Edits to an antibody Fv against an ascorbate-specific EIIA protein

The target was the EIIA component of an ascorbate-specific phosphotransferase system from Bacillota, possibly a single domain of the full protein.

Target sequence: MLEELVNTEDIELGLQTNDWEDAIRKSSRRLLEKGAIEQRYVESMIDVVKETGPYFVLGNHIALAHTRPENGATKLGMSFTTLNPPIEFGSENFDPIKLIITFSATDSKAHLLVMSELASILSDEEILEELFRSKTEEAFLSTLINALDE

Starting Fv: VH: QVQLVQSGAEVKKPGSSVKVSCKASGGNFRNYTDGWVRQAPGQGLEWVGSVASDDGTANYARKFQGRVTITADKSSNIAYMELTSLRFEDTAVYYCARSNPLFAEYPDDNIHLLFDVWGQGTTVTVSS VL: QSALTQPPSASGSPGQSVTISCTGTYNDVEWVDRVSWYQQHAGKVPKLMIFEADIRPSGVPDRFSGSKSGNTASLTVSGLQAEDEADYYCSSYSSSNGVLVFGGGTKLTVL

This is the structural model for those sequences.
């Protein structure tokens, strides 16, 4: 599923941002442009982080930027954004964040399928290091897709 | 990848208690659910209970209610299962397993306990 | 009675297909949507093979498939291979009751 969902247009490398809020806004641009999320979805993510802290920081310097689908998810979407420099989200043990994965789904089954594929990638430190070092969107995508074939 | 390493084998007398530990390393997901599943010799898998890392909420299978306590220590990344008033029938291999938070997050209040990572098992033998 | 019922054994020859059933005692069809299947080789830890009735995790061969019909979930192993010989368990999770239930297990023998 991930192979069909993401192409090089959904990958942005070396994004410069001012802080975590700016990082969320800029990394959400791809899904906004595709119509997969509405602006209120972006605001919801920011509001929840302000209220409860960085709930979507997963570990290994990765954030999975998403919120509840009723807050403005309109279809399945995913994008990958690497940050240069990495940004602190206020997570004591997992800062700074090097990669934001922005995600939306309106269907629980599609959500679970995509998360299952991501889980194998996000737990492998060698794959993550390769993703973090990618210099082109094509190389990033190739690493991602090859990891799924494993 | 997350790895779960459990404490060593235990030999216990009937009426005593056992506390099994499960340490996670790698993959360091923030919010996860740890489950405990046992398997008596020659028998099938049996769920004992689970604990959510975010608020410590535990759920137990009815047959263990009142005898089991499952906890998680977020700071050390160790989960524990304590079973009291041990009986001969409690002789089993006890597995810890982890449900990835990616499976449980925001699917319309449905919680999906999908154990994709398993510890090596801890043999508990209840013998007089 | 809230157990998931599986046949105690199943068998097939290499290259054949084998289907293992998991039947719930509830009159609630939603439990079949949340069925998972685990494979356990002798002396090994269980491995998740199927979840949400028919989703295959990364790394699981495509000869393993899940399906559902009425109050029964099924695991099908096509192109049977010697290494498929194992115990297979279905499970389902009740979010309303906060409990997970395993079926009794099916020993799959490759002849």
């Amino acid at each position: 599923m991930l192979e069909e969902l993401v192409n090089t247009e959904d990958i942005e490398l070396g994004l410069q941002t001012n802080d975590w809020e700016d990082a969320i806004r800029k990394s959400s641009r791809r899904l906004l442009e595709k119509g997969a999320i509405e602006q209120r979805y972006v605001e919801s993510m920011i509001d929840v982080v302000k209220e409860t802290g960085p709930y979507f920081v997963l570990g290994n310097h990765i954030a999975l930027a998403h919120t509840r689908p009723e807050n403005g998810a309109t279809k399945l979407g995913m994008s990958f954004t690497t940050l240069n420099p990495p940004i602190e989200f206020g997570s004591e043990n997992f800062d700074p964040i090097k990669l934001i994965i922005t995600f939306s789904a309106t269907d629980s089954k599609a959500h679970l399928l995509v998360m299952s594929e991501l889980a194998s990638i996000l737990s492998d430190e060698e794959i993550l290091e390769e993703l973090f070092r990618s210099k082109t969107e094509e190389a990033f995508l190739s690493t991602l897709i090859n990891a799924l074939d494993e | 990848q997350v790895q779960l390493v459990q404490s060593g084998a235990e030999v216990k007398k009937p009426g005593s208690s056992v506390k099994v530990s499960c340490k996670a390393s790698g993959g360091n997901f923030r919010n996860y659910t740890d489950g405990w599943v046992r398997q008596a010799p020659g028998q099938g898998l049996e769920w004992v209970g689970s604990v959510a890392s975010d608020d410590g909420t535990a759920n137990y299978a009815r047959k263990f209610q009142g005898r089991v306590t499952i906890t998680a220590d977020k700071s050390s990344n160790i989960a524990y299962m304590e079973l009291t008033s041990l009986r001969f029938e409690d002789t089993a291999v006890y597995y810890c397993a982890r449900s990835n938070p990616l499976f449980a997050e925001y699917p319309d209040d449905n919680i999906h306990l999908l154990f994709d990572v398993w510890g090596q098992g801890t043999t508990v033998t209840v013998s007089s | 009675q809230s157990a998931l019922t599986q046949p105690p054994s199943a068998s097939g020859s290499p290259g054949q297909s084998v289907t293992i059933s998991c039947t719930g005692t509830y009159n609630d069809v939603e439990w079949v949507d949340r069925v998972s299947w685990y494979q356990q080789h002798a002396g090994k830890v269980p491995k998740l093979m199927i979840f949400e009735a028919d989703i295959r995790p990364s790394g699981v061969p495509d000869r393993f498939s899940g399906s559902k019909s009425g109050n029964t979930a099924s695991l099908t192993v096509s192109g049977l291979q010697a290494e498929d010989e194992a115990d297979y368990y279905c499970s389902s999770y009740s979010s309303s009751n906060g409990v997970l239930v395993f079926g009794g297990g099916t020993k799959l023998t490759v002849l």

The site combined a helical face, running from Lys109 through Leu112, Met115 and Ser116 to Ser123, with loops carrying Tyr55, Leu58, His66, Arg68 and Phe94. Binder residues are marked VH or VL and numbered sequentially along each chain, without an antibody numbering scheme; unmarked residues belong to the target. All structures and binding outcomes here were computed, and none was measured. The baseline was the best design at the time of each trial.

Trial 1. Logged VH Asn31Ser and VH Ala104Gln. Predicted affinity for the target: improved. Neither position, in CDR-H1 and CDR-H3 respectively, made steady contact before or after. Nearby, VH Arg30 gained hydrogen bonds to the backbone of Tyr55 and Val57, while VH Phe103 left Met115. The benefit may have been indirect and could not be assigned to either edit. Both entered the baseline.

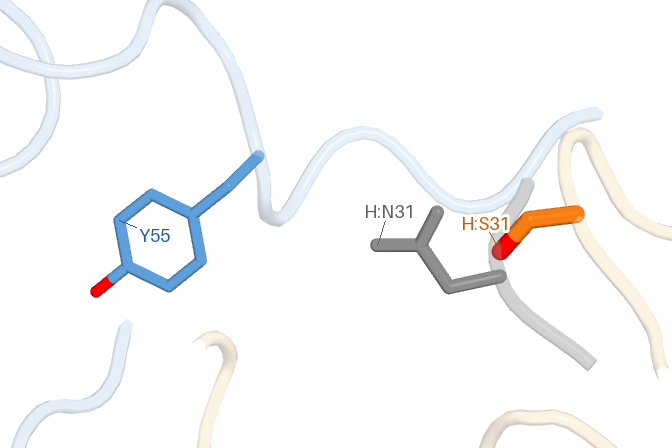
VH Asn31Ser near Tyr55, with the old side chain gray, the new one orange and target residues blue. Each close-up shows one of several predicted models, with close polar atoms joined by dashes; only those that persist from model to model count as bonds in the text.

Trial 2. It seemed that VH Asn28Asp with VH Asp108Glu was unfavorable to predicted binding. VH Asn28 had hydrogen-bonded to the Ser123 backbone; the aspartate, lacking an amide donor, lay against Phe94 instead. The longer glutamate at VH 108 touched Arg68 but lost the salt bridge, and the VH Arg30 bonds to Tyr55 and Val57 disappeared. Either edit could have been responsible, and neither was kept.

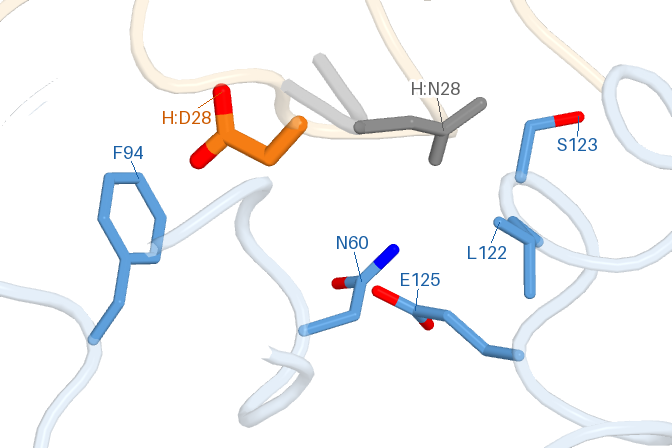
VH Asn28Asp with Asn60, Phe94, Leu122, Ser123 and Glu125.

Trial 3. With VH Phe103Asn and VL Glu52Trp, the modelled binder held the target less firmly. The CDR-H3 phenylalanine had rested on Ser116, whereas asparagine only grazed it and Leu112. Tryptophan in CDR-L2 met Leu112 as glutamate had, and VH Glu105 lost its contacts with His66 and His111. Poorer coverage of the helix was a plausible cause, though the edits were not separated. Both were dropped.

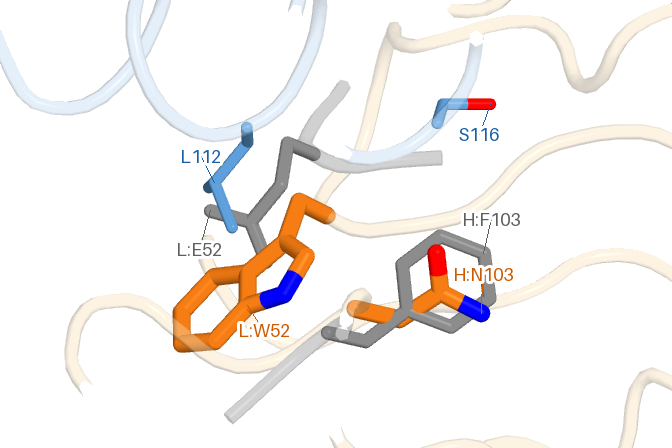
VL Glu52Trp and VH Phe103Asn with Leu112 and Ser116.

Trial 4. Edit VL Phe51Tyr; predicted standing against the baseline: far below it. This framework phenylalanine had pressed against Leu112 and Ser116, and the variant could not be placed reliably on the target. Only a hydroxyl had been added, which suggested a snug spot with no room or partner for it. Phenylalanine stayed.

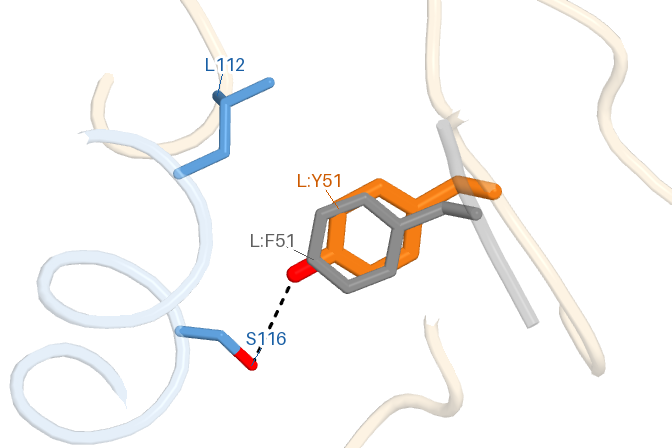
VL Phe51Tyr with Leu112 and Ser116.

Trial 5. Logged VH Arg30Ala and VH Pro107Met. Predicted affinity: worsened. Alanine kept the main-chain hydrogen bond to Leu58 and the Phe94 contact, but could not replace arginine's bonds to the Tyr55 and Val57 backbone. Methionine lay against Pro69, whereas proline had met Tyr55. VH Tyr106 also left Thr67 and Arg68, and VH Asp108 lost its salt bridge, perhaps because proline had shaped CDR-H3. The pair was discarded.

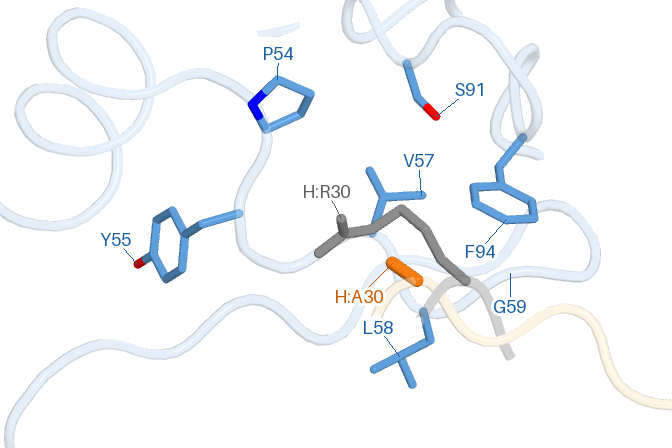
VH Arg30Ala with nearby residues including Tyr55, Val57, Leu58 and Phe94.

Trial 6. VH Asp109Tyr with VL Ile55Glu appeared strongly unfavorable to computed binding. The aspartate had formed a salt bridge with Arg68, and the CDR-L2 isoleucine had nestled against Lys109 and Leu113. No dependable model of the complex emerged. Removing a charge pair and putting a carboxylate beside a leucine could each have hurt. The baseline stood.

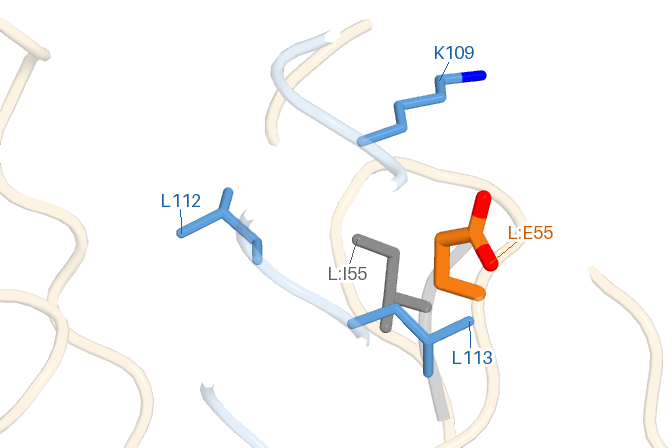
VL Ile55Glu with Lys109, Leu112 and Leu113.

Trial 7. With VH Asn28Arg and VL Phe51Gln, the binder was predicted to hold the target far less firmly. Its placement became too uncertain to read new contacts. The edits removed the asparagine that bonded to Ser123 and the ring that covered Leu112 and Ser116. Given trial 4, changing the ring might have been enough, but the arginine's share was unknown. Neither edit was retained.

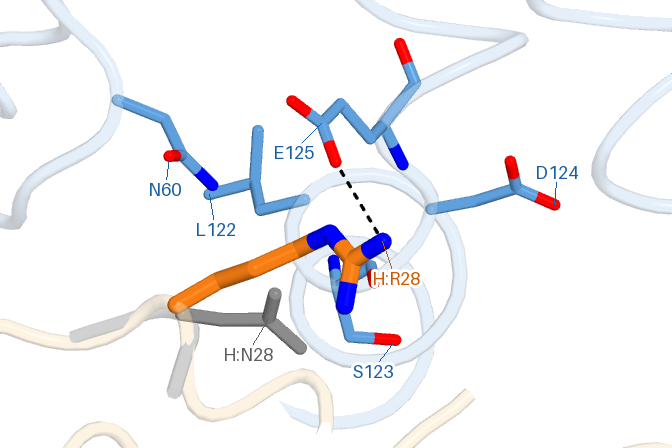
VH Asn28Arg with Asn60 and Leu122 through Glu125.

Trial 8. Edit VH Phe29Trp; predicted standing against the baseline: about level. Tryptophan preserved this CDR-H1 position's contacts with Leu58 and Leu122 and also reached Ser123, while VH Asn28 gained a main-chain bond to Asn60. The leucine patch apparently accepted a larger ring without rewarding it. Phenylalanine remained.

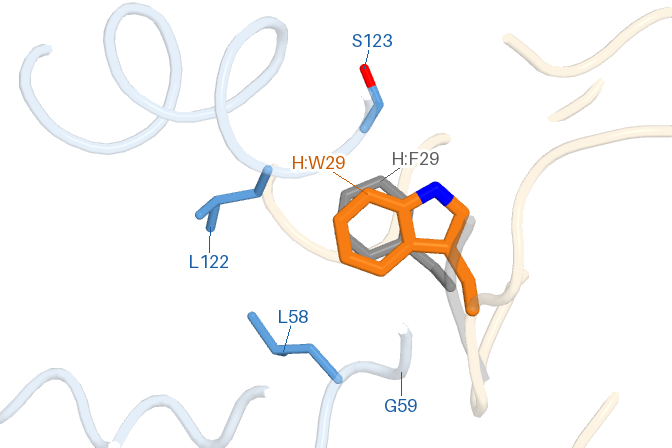
VH Phe29Trp with Leu58, Gly59, Leu122 and Ser123.

Trial 9. Logged VH Leu102Glu and VH Pro107Ser. Predicted affinity: much worse. The CDR-H3 leucine had sat among Leu58, Met115 and Ala119, and the proline against Tyr55. The variant yielded no trustworthy binding arrangement. Burying a charge among nonpolar side chains was probably costly, although a loosened loop could also have contributed. Both edits were set aside.

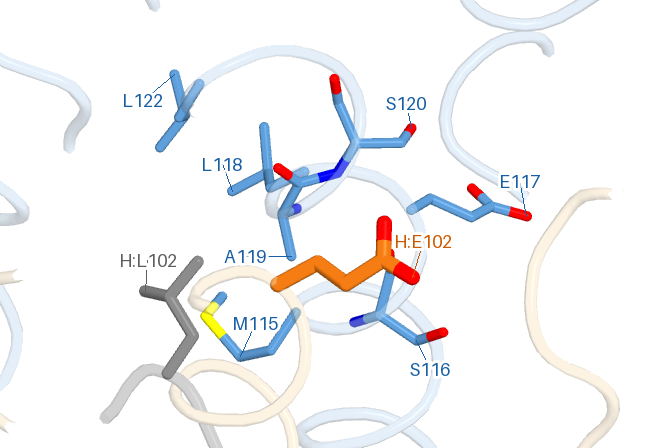
VH Leu102Glu laid onto the earlier design's pose, with residues including Met115, Leu118, Ala119 and Leu122.

Trial 10. It seemed that VH Phe103Thr, placed in the baseline, weakened predicted binding. Threonine gave up the Ser116 contact and only brushed Leu112, and VH Tyr106 lost touch with His111. This single edit supported the reading of trial 3, that a short polar side chain covered too little of the helix. It was not kept.

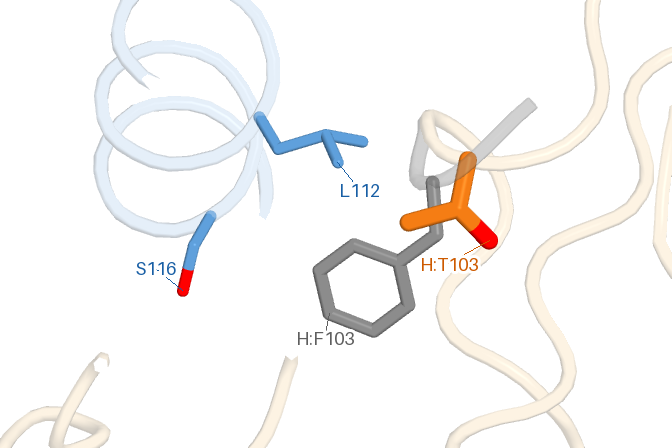
VH Phe103Thr with Leu112 and Ser116.

Trial 11. With VH Phe103Tyr and VL Pro57His, the modelled binder held the target more firmly. Tyrosine kept a ring on Ser116. The CDR-L2 proline had only skimmed that serine, and histidine made no steady contact. VH Asn28 newly reached Leu128. These small shifts did not explain the gain or show which edit supplied it. Both joined the baseline.

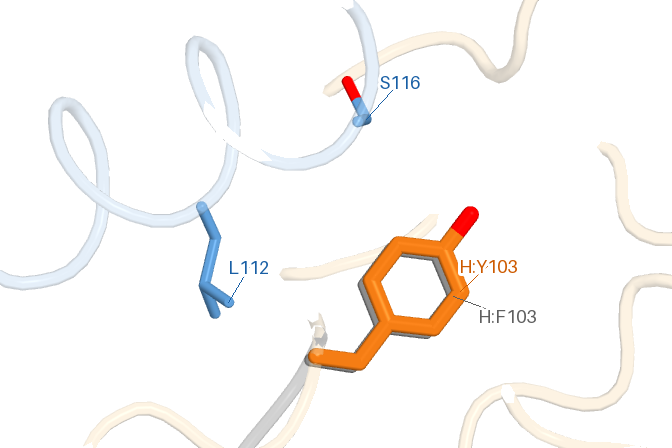
VH Phe103Tyr with Leu112 and Ser116.

Trial 12. Edit VH Glu105Leu; predicted standing against the baseline: below it. Leucine preserved the backbone bond to His66 and the packing against Ser108, His111 and Leu112, but could not make glutamate's hydrogen bond to Ser108. VH Asn28 also lost contacts with Asn60 and Ser123. This CDR-H3 position seemed to need a polar tip as well as bulk, and glutamate stayed.

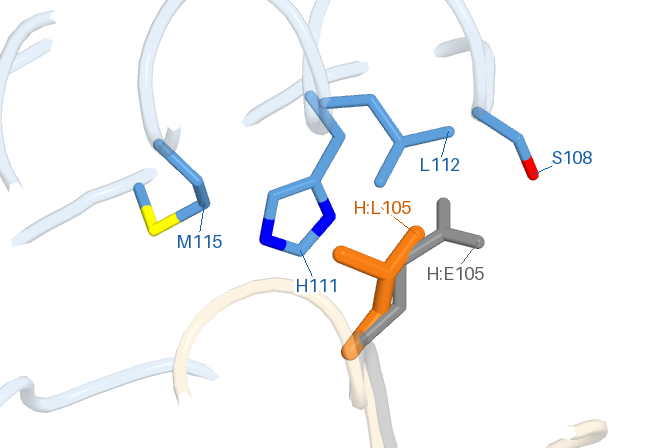
VH Glu105Leu with Ser108, His111, Leu112 and Met115.

Trial 13. Logged VH Arg30Glu and VL Asn97Ser. Predicted affinity: sharply worsened. Arginine had bonded to the backbone of Val57 and Leu58; glutamate lost both links and bonded to Ser91, while staying on Phe94. VL 97, in CDR-L3, had no steady contact in either form. The charge reversal was the likelier cause, since a carboxylate cannot donate hydrogen bonds to backbone carbonyls. The baseline was unchanged.

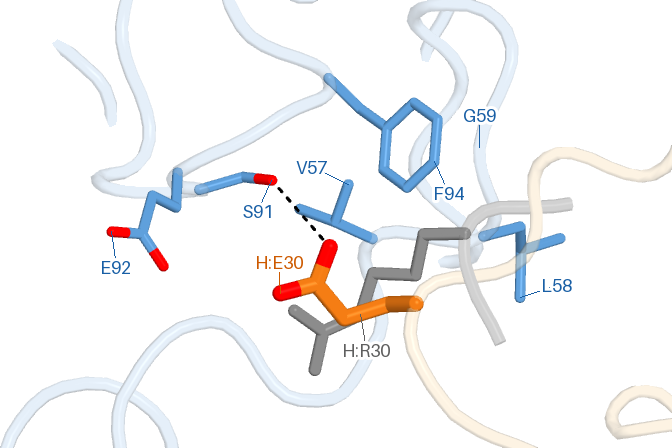
VH Arg30Glu with residues including Val57, Leu58, Ser91 and Phe94.

Trial 14. VH Phe29Thr appeared unfavorable to computed binding. The ring had spanned Leu58 and Leu122, but threonine scarcely reached Leu58. The binder shifted, and VH Asn28 lost its bonds to the Leu122 and Ser123 backbone; new contacts from VH Tyr103 and VH Tyr106 did not compensate. Together with trial 8, this suggested that a large ring anchored CDR-H1. The edit was dropped.

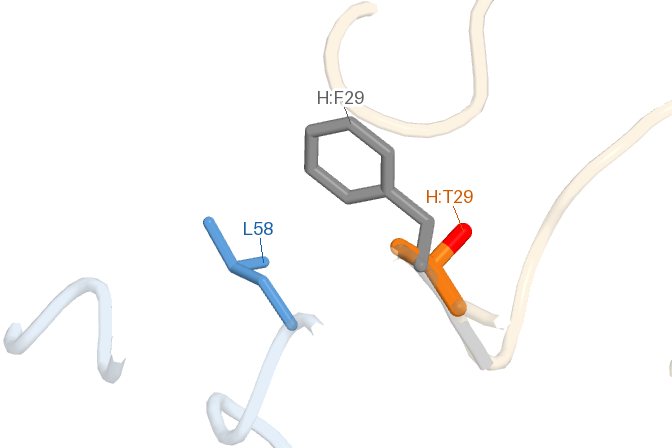
VH Phe29Thr beside Leu58, with the old binder laid onto the new pose.

Trial 15. With VH Arg30Glu and VL Val99Thr, the binder was expected to hold the target much less firmly. Glutamate retained the Leu58 main-chain bond this time, but again lost the Val57 bond. VL 99 made no steady contact before or after. A second large loss with a different partner edit pointed toward the glutamate, although it was never tested alone. Neither edit was carried forward.

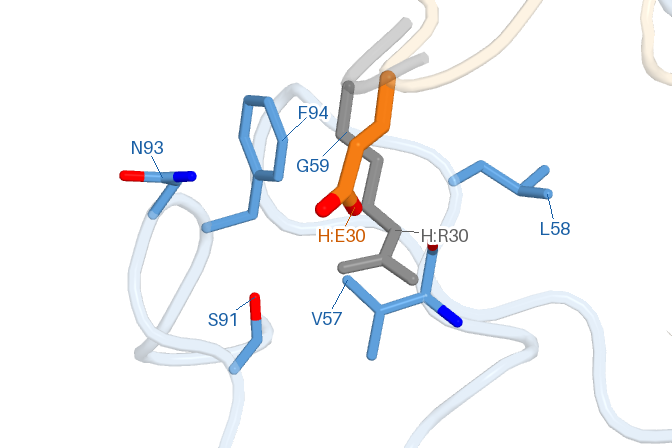
VH Arg30Glu with residues including Val57, Leu58, Asn93 and Phe94.

Trial 16. Edits VH Glu105Leu and VL Asn97Ser; predicted standing against the baseline: below it. Leucine stayed on His111 and Leu112 but lost Ser108 entirely, and VH Asn28 again lost contacts. VL 97 still made no steady contact. The result echoed trial 12, with no sign of rescue by the serine, and both edits were discarded.

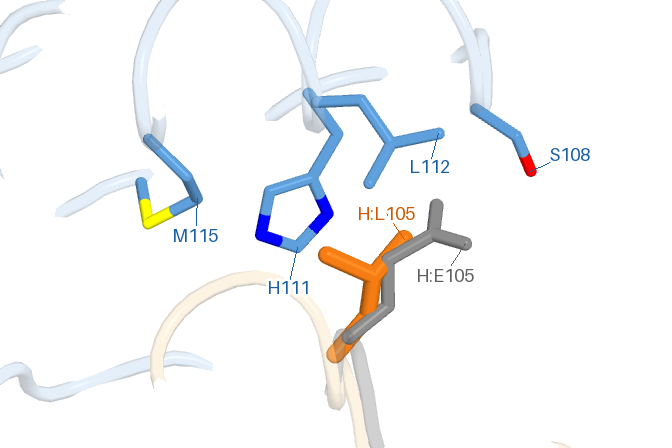
VH Glu105Leu with Ser108, His111, Leu112 and Met115.

Trial 17. Logged VH Ser31Gly. Predicted affinity: improved. Serine had lightly touched Leu58, and glycine made no steady contact. VH Asn28 left Leu128, and VL Lys68 came near the like-charged Lys109, so the contacts did not explain the gain. Glycine may have eased the backbone next to VH Arg30. The edit was kept.

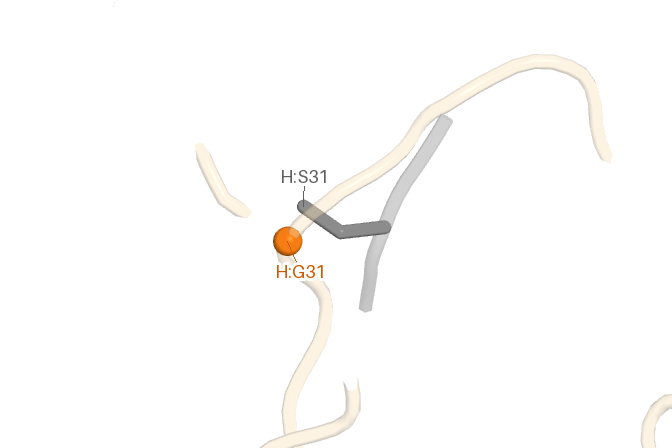
VH Ser31Gly, with no target residue close enough to be drawn.

The design from trial 17 was the best overall, with a confidently modelled interface and predicted binding far better than at the start. Its net edits were VH Asn31Gly, VH Phe103Tyr, VH Ala104Gln and VL Pro57His.

Final Fv: VH: QVQLVQSGAEVKKPGSSVKVSCKASGGNFRGYTDGWVRQAPGQGLEWVGSVASDDGTANYARKFQGRVTITADKSSNIAYMELTSLRFEDTAVYYCARSNPLYQEYPDDNIHLLFDVWGQGTTVTVSS VL: QSALTQPPSASGSPGQSVTISCTGTYNDVEWVDRVSWYQQHAGKVPKLMIFEADIRHSGVPDRFSGSKSGNTASLTVSGLQAEDEADYYCSSYSSSNGVLVFGGGTKLTVL

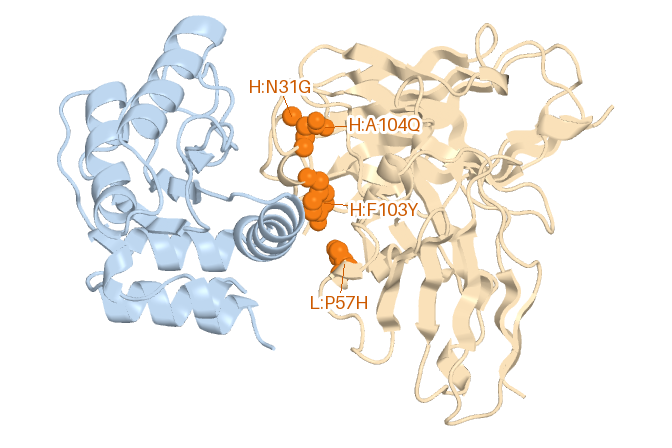
The whole final complex, with the target pale blue, the binder pale orange and side chains that differ from the start as orange spheres.

Against this target, the predictions favored nonpolar cover over the helix and the neighboring Leu58: a large ring at VH 29 for Leu58 and Leu122, an aromatic at VH 103 for Ser116, and phenylalanine at VL 51 for Leu112 and Ser116. Around that core they favored VH Arg30 bonding to the loop backbone, VH Glu105 bonding to Ser108, and glycine at VH 31.

Paired edits gave weaker support for keeping VH Leu102 against Met115, VL Ile55 against Leu113, VH Pro107 against Tyr55, VH Asn28 near the helix end, and aspartates at VH 108 and VH 109 for Arg68. The predictions argued against short polar replacements for the rings, a hydroxyl on VL Phe51, leucine at VH 105 and, more tentatively, acidic side chains at VH 30 or on the nonpolar patches.